Side-chain replacements in a minibinder against an alphaproteobacterial deaminase

A helical methionine, with isoleucines close behind it, marked the binding site on the target, a CMP/dCMP-type deaminase domain-containing protein from Alphaproteobacteria. Every structure and outcome here reflects a computed view of the interface rather than a laboratory measurement.

Target sequence: MPNDLDLRMMARCIELSRASIAAGELPFGCVICHDEEIVSEATNRVVRDGDVTRHAEMVAMSEAQRVLGTKRLSRCTLYTNVEPCAMCCYCIRETRMRKVVYAIRSPIMGGHSKWKVLQDEEISGVIPEVFGRVPEITGAVMREEAEAVWRDWHPMIWRIITFRGCFGGVAQAAAEVPRREGFFRRLTLLHR

Starting minibinder, 63 residues: MKLSPEQVQELSNLLVAMYRHRGIDVDDEEVKKAVEEGGFKDPIDYVEKYGFDLFDDYLFSKM

Each round made replacements in the baseline, meaning the best binder so far.

Round 1. Changing glutamate 10 to lysine and leucine 14 to alanine sent predicted binding sharply downward. Both lay in the binder's first helix, Glu10 against target Met156 and Leu14 against target Ile157. The variant could not be placed reliably, so the charge reversal, the loss of hydrophobic bulk or both may have been responsible.

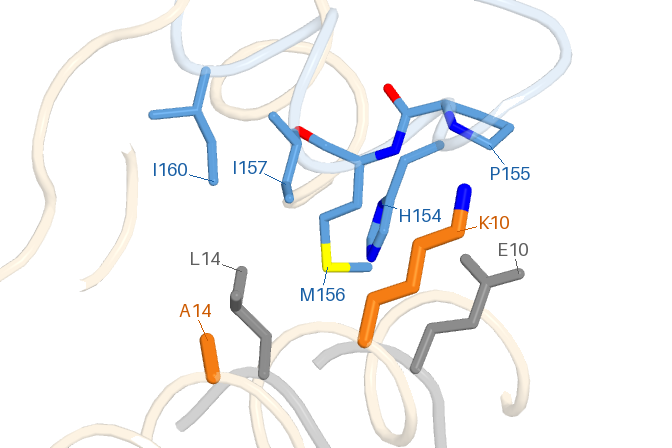
Glutamate 10 to lysine and leucine 14 to alanine, overlaid on the earlier pose, with old side chains gray, new ones orange and target residues, including Met156 and Ile157, blue. Only one of the repeated predictions is pictured each time, with dashes for its possible hydrogen bonds; some don't hold up in repeat predictions, and the text doesn't count them.

Round 2. The isoleucine 44 to leucine variant roughly kept the predicted strength of the baseline. In the third helix, Ile44 had touched target Arg159 and Phe163, whereas leucine met Ile160 and Phe163 in a shifted pose. A similarly sized hydrophobic side chain apparently served as well, and the baseline stayed unchanged.

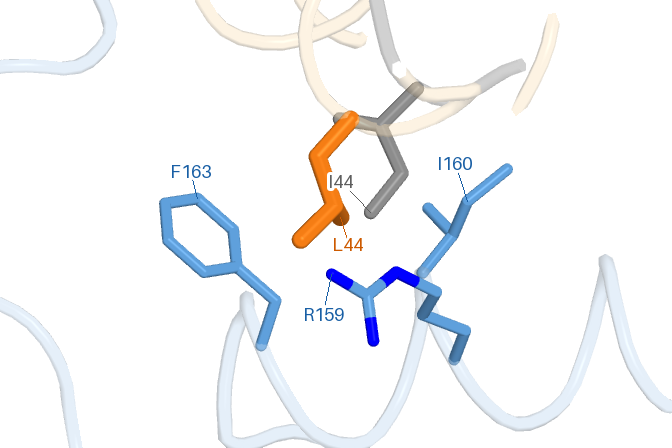
Isoleucine 44 to leucine, beside target Arg159, Ile160 and Phe163.

Round 3. Together, leucine 14 to glutamate and tyrosine 19 to valine pushed modelled binding far down. Leu14 had rested on target Ile157, while Tyr19, also in the first helix, had contacted target Arg186, Leu187 and Leu190 and hydrogen-bonded to the Arg186 backbone. No dependable pose emerged. Placing a charge beside isoleucine and removing tyrosine's reach and hydroxyl were both plausible costs.

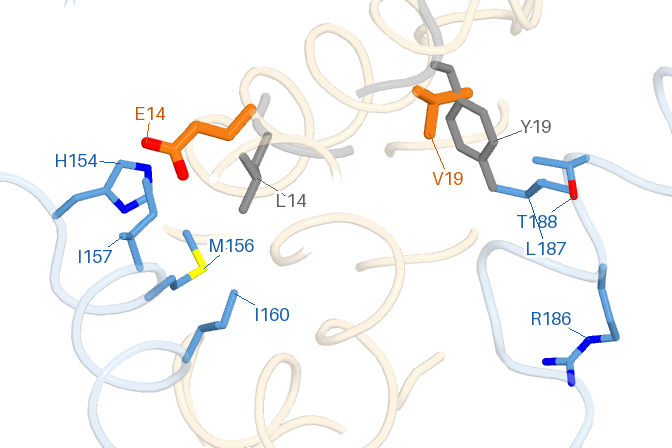
Leucine 14 to glutamate and tyrosine 19 to valine, with target Ile157, Arg186 and Leu187.

Round 4. For aspartate 42 to glutamine, the direction of predicted binding was steeply downward. Asp42, in the loop before the third helix, had formed a salt bridge with target Arg159, which neutral glutamine could not reproduce. This replacement alone left the binder's placement uncertain, suggesting that the charge pair helped to position it.

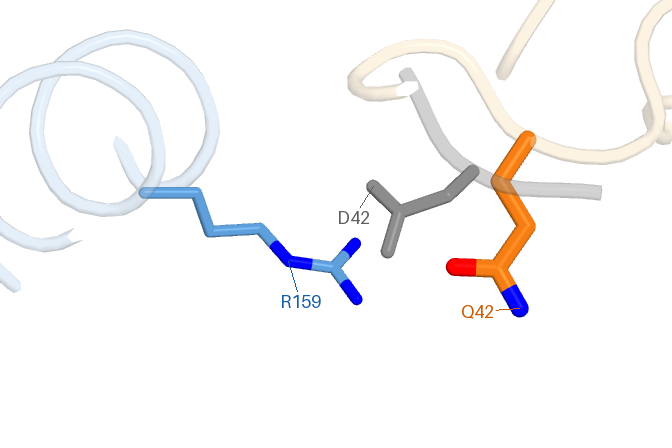
Aspartate 42 to glutamine, with target Arg159.

Round 5. The variant combining isoleucine 44 to valine with glycine 51 to proline lost much of the baseline's computed strength. Ile44 had lain against target Arg159 and Phe163, and loop residue Gly51 had only grazed target Arg186. Valine offers less surface, and proline may have strained the turn into the fourth helix, but there was no trustworthy pose to support either explanation.

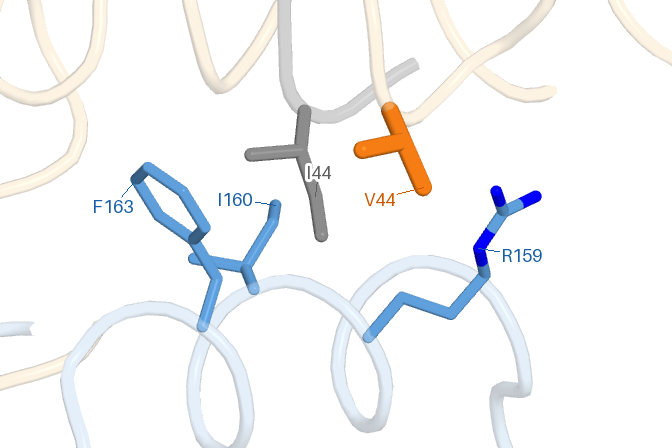
Isoleucine 44 to valine, near target Arg159, Ile160 and Phe163.

Round 6. Changing tyrosine 50 to glutamine pushed predicted binding upward. At the end of the third helix, Tyr50 had contacted target Arg186 and Leu189, with a backbone hydrogen bond to Arg186. Glutamine instead met target Phe184, and the backbone bond moved to Arg185. The pose also shifted, so the gain may have reflected a general reseating of the binder. This variant became the baseline.

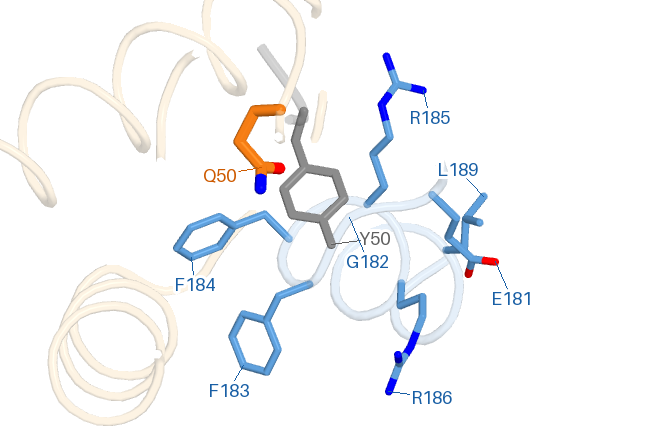
Tyrosine 50 to glutamine, with target Phe184, Arg185, Arg186 and Leu189.

Round 7. With valine 35 to methionine and leucine 54 to glutamate, expected binding moved sharply downward. Val35 in the second helix had contacted target Phe184, while Leu54 in the fourth had only brushed target Arg179 and Arg185. Those arginines might have welcomed an acid, yet the variant had no reliable placement. Either replacement could have disturbed the binder's own helix packing.

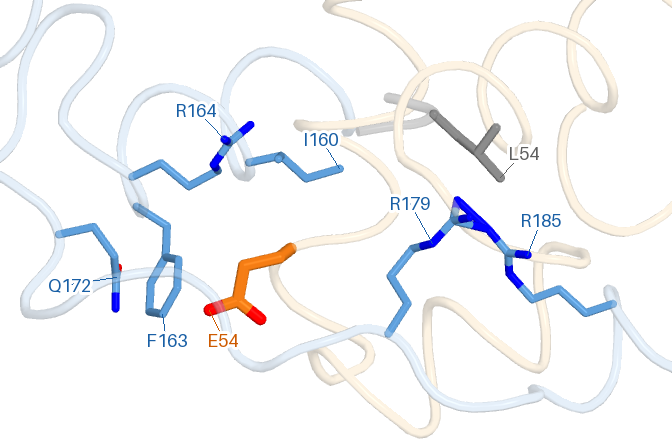
Leucine 54 to glutamate, overlaid on the earlier pose, with target Phe163, Arg164, Arg179 and Arg185.

Round 8. The variant carrying leucine 11 to tyrosine and valine 47 to glycine lost a great deal of predicted strength. Leu11 had leaned on target Met156, and Val47, in the third helix, on target Ile160. No clear pose remained. Glycine removes a hydrophobic side chain and tends to loosen helices, although tyrosine's bulk or hydroxyl may also have contributed.

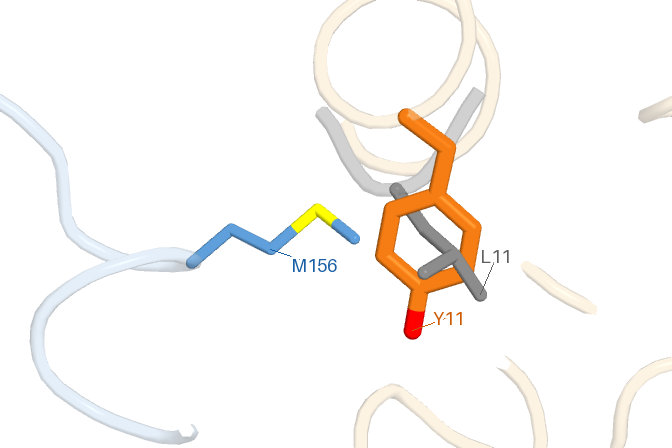
Leucine 11 to tyrosine, beside target Met156.

Round 9. Changing isoleucine 24 to proline and lysine 49 to arginine drove computed binding far downward. Loop residue Ile24 had contacted target Thr188, while Lys49 in the third helix had scarcely reached target Arg180 and Gly182. Because arginine preserved the charge, proline's backbone restriction seemed the likelier cause, but the pose was uncertain and neither replacement was tried alone.

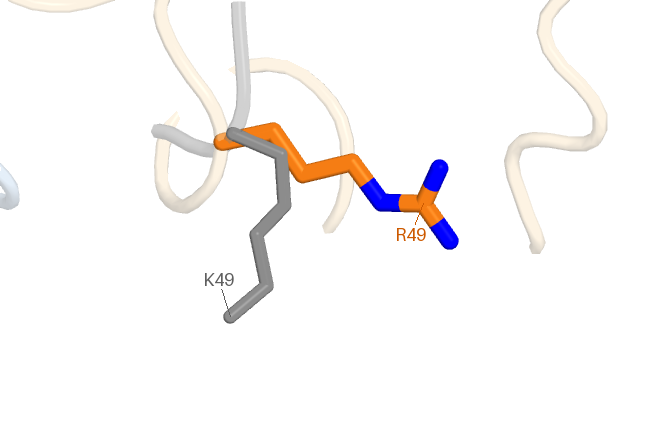
Lysine 49 to arginine, with no target residue near enough to be drawn.

Round 10. For leucine 11 to phenylalanine with lysine 62 to arginine, the direction of predicted binding was upward. Phe11 kept the contact with target Met156, and aromatic rings generally pair well with methionine. In the fourth helix, Arg62 stayed against target Leu26 and Val47, while a hydrogen bond to the target Gly24 backbone replaced Lys62's backbone bond to target Asn44. Binder Leu14, Pro43 and Val47 also gained contacts with target His154, Ile160 and Phe163, respectively. The two contributions could not be separated, and both replacements entered the baseline.

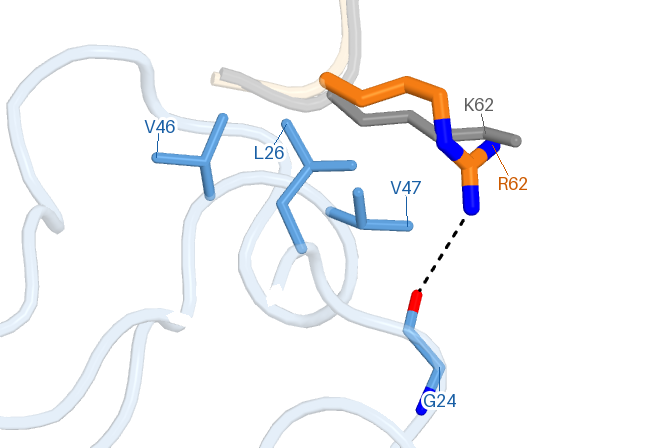
Lysine 62 to arginine, with target Gly24, Leu26, Val46 and Val47.

Round 11. The alanine 34 to methionine variant lost modelled strength against the baseline. In the second helix, Ala34 had only skimmed target Leu187, whereas methionine reached Phe183, Arg186 and Leu187. However, the pose shifted: binder Leu14 left target His154 and Met156, and binder Val47 left target Phe163. These losses apparently outweighed the contacts gained here and elsewhere.

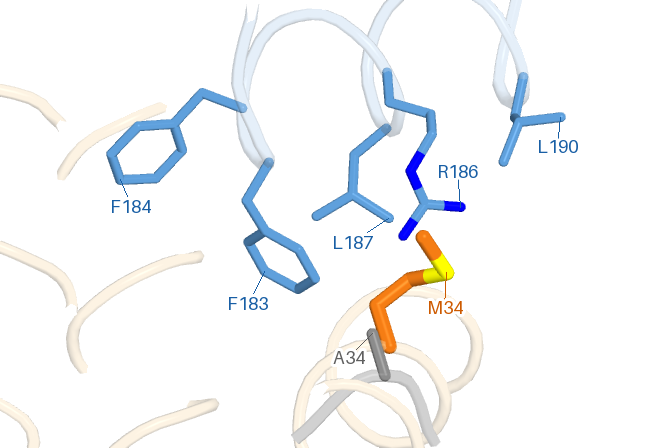
Alanine 34 to methionine, with target Phe183, Arg186 and Leu187.

Round 12. Changing methionine 63 to lysine pushed predicted binding steeply downward. The binder's last residue had nestled among target Leu26, Phe28 and Met109, with backbone hydrogen bonds to Asn44 and His55. Lysine retained all of these except Leu26, but the pose moved, and binder Pro43 and Val47 lost target Ile160. A charged tip probably suited this hydrophobic cluster poorly.

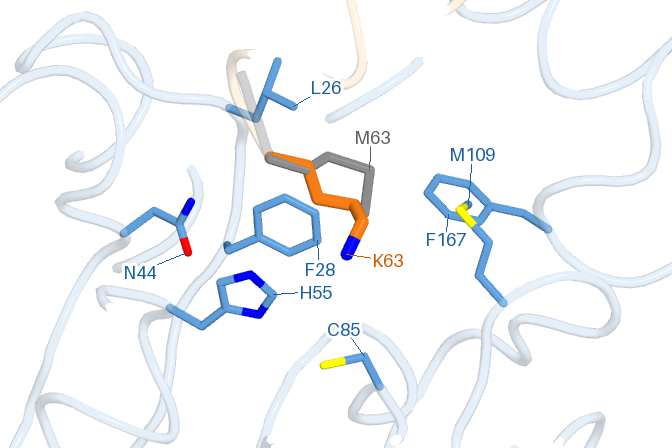
Methionine 63 to lysine, among target Leu26, Phe28, Asn44, His55 and Met109.

Round 13. With glutamine 50 to tyrosine, computed binding moved upward. Gln50 had by now settled against target Arg179, and the restored tyrosine returned to Arg186. Binder Tyr19 regained target Leu187, and binder Pro43 and Asp56 added packing against target Arg159 and Arg164, although some contacts near the binder's C terminus lapsed. Since the opposite replacement had helped in round 6, the preference probably depended on the pose and on residues 11 and 62. This variant became the baseline.

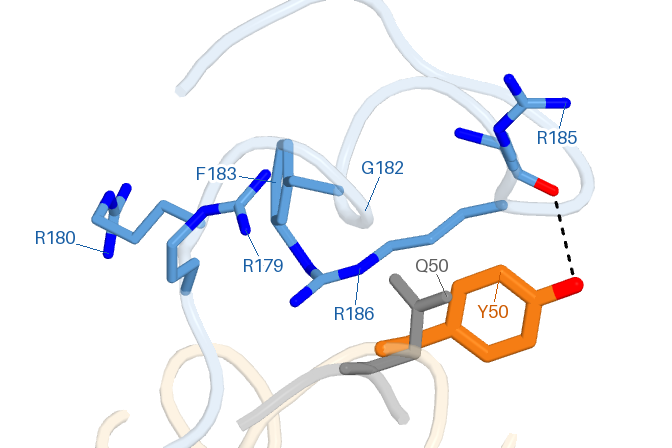
Glutamine 50 to tyrosine, with target Arg179, Phe183 and Arg186.

Round 14. The glycine 38 to glutamate variant held about the same predicted strength as the baseline. This loop glycine had made no steady target contact, whereas glutamate reached target Phe184. Binder Val26 also gained target Leu187, and binder Val31 gained target Phe183 and Phe184. The added contacts did not explain the flat result, and the replacement was not kept.

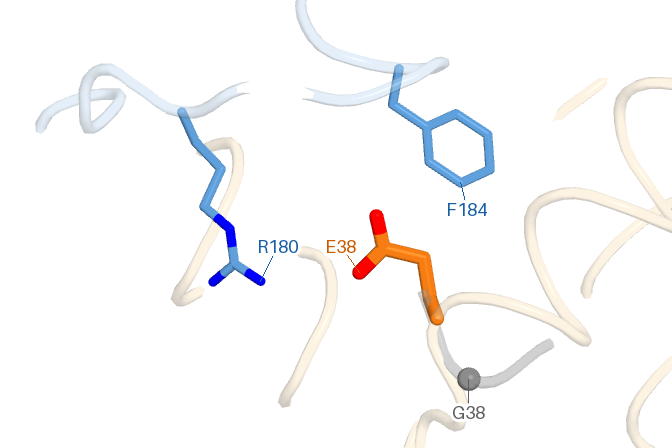
Glycine 38 to glutamate, with target Arg180 and Phe184.

Round 15. Changing serine 61 to methionine pushed expected binding downward. Ser61 in the fourth helix had only grazed target Val46, and methionine made similarly marginal contact with target Val46 and Val52. These contacts left the decline unexplained, and serine was retained.

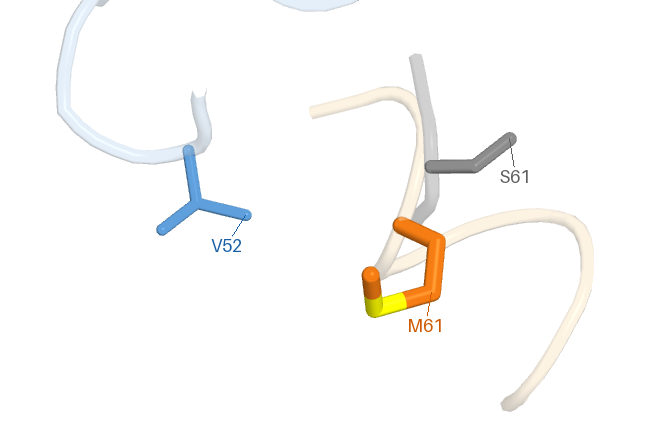
Serine 61 to methionine, near target Val52.

The best design overall came from round 13 and was predicted to bind far better than the start, with a confidently modelled interface. Because position 50 had reverted, it differed only by leucine 11 to phenylalanine and lysine 62 to arginine.

Final sequence: MKLSPEQVQEFSNLLVAMYRHRGIDVDDEEVKKAVEEGGFKDPIDYVEKYGFDLFDDYLFSRM

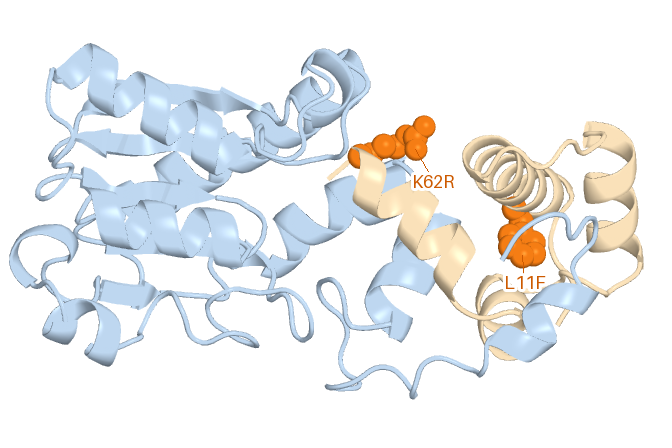
The final complex, with the target pale blue, the binder pale orange and the side chains that differ from the start as orange spheres.

Overall, the predictions favored hydrophobic cover for the target helix bearing Met156, Ile157, Ile160, Ile161 and Phe163. Binder Phe11, Leu14, Pro43, Ile44, Val47, Phe52, Phe55 and Leu59 supplied it, with leucine tolerated at position 44. Alongside them, acidic Asp42 and Asp56 paired with target Arg159 and Arg164. At the binder's C terminus, the favored design placed Phe60 against target Met109 and Cys166, the long Arg62 side chain across target Leu26 and Val47, and uncharged Met63 among target Leu26, Phe28 and Phe167. Several of these positions were never varied, so their roles rested on modelled contacts alone.

The predictions disfavored glutamine in place of the acid at binder position 42, lysine at 63, and methionine at the marginal positions 34 and 61. Paired replacements also argued, less directly, against loop prolines and against shrinking or charging hydrophobic positions. Extra contacts around target Phe183 to Leu187 brought no consistent benefit, so the predictions favored first preserving the fit along the Met156 helix and around target Leu26.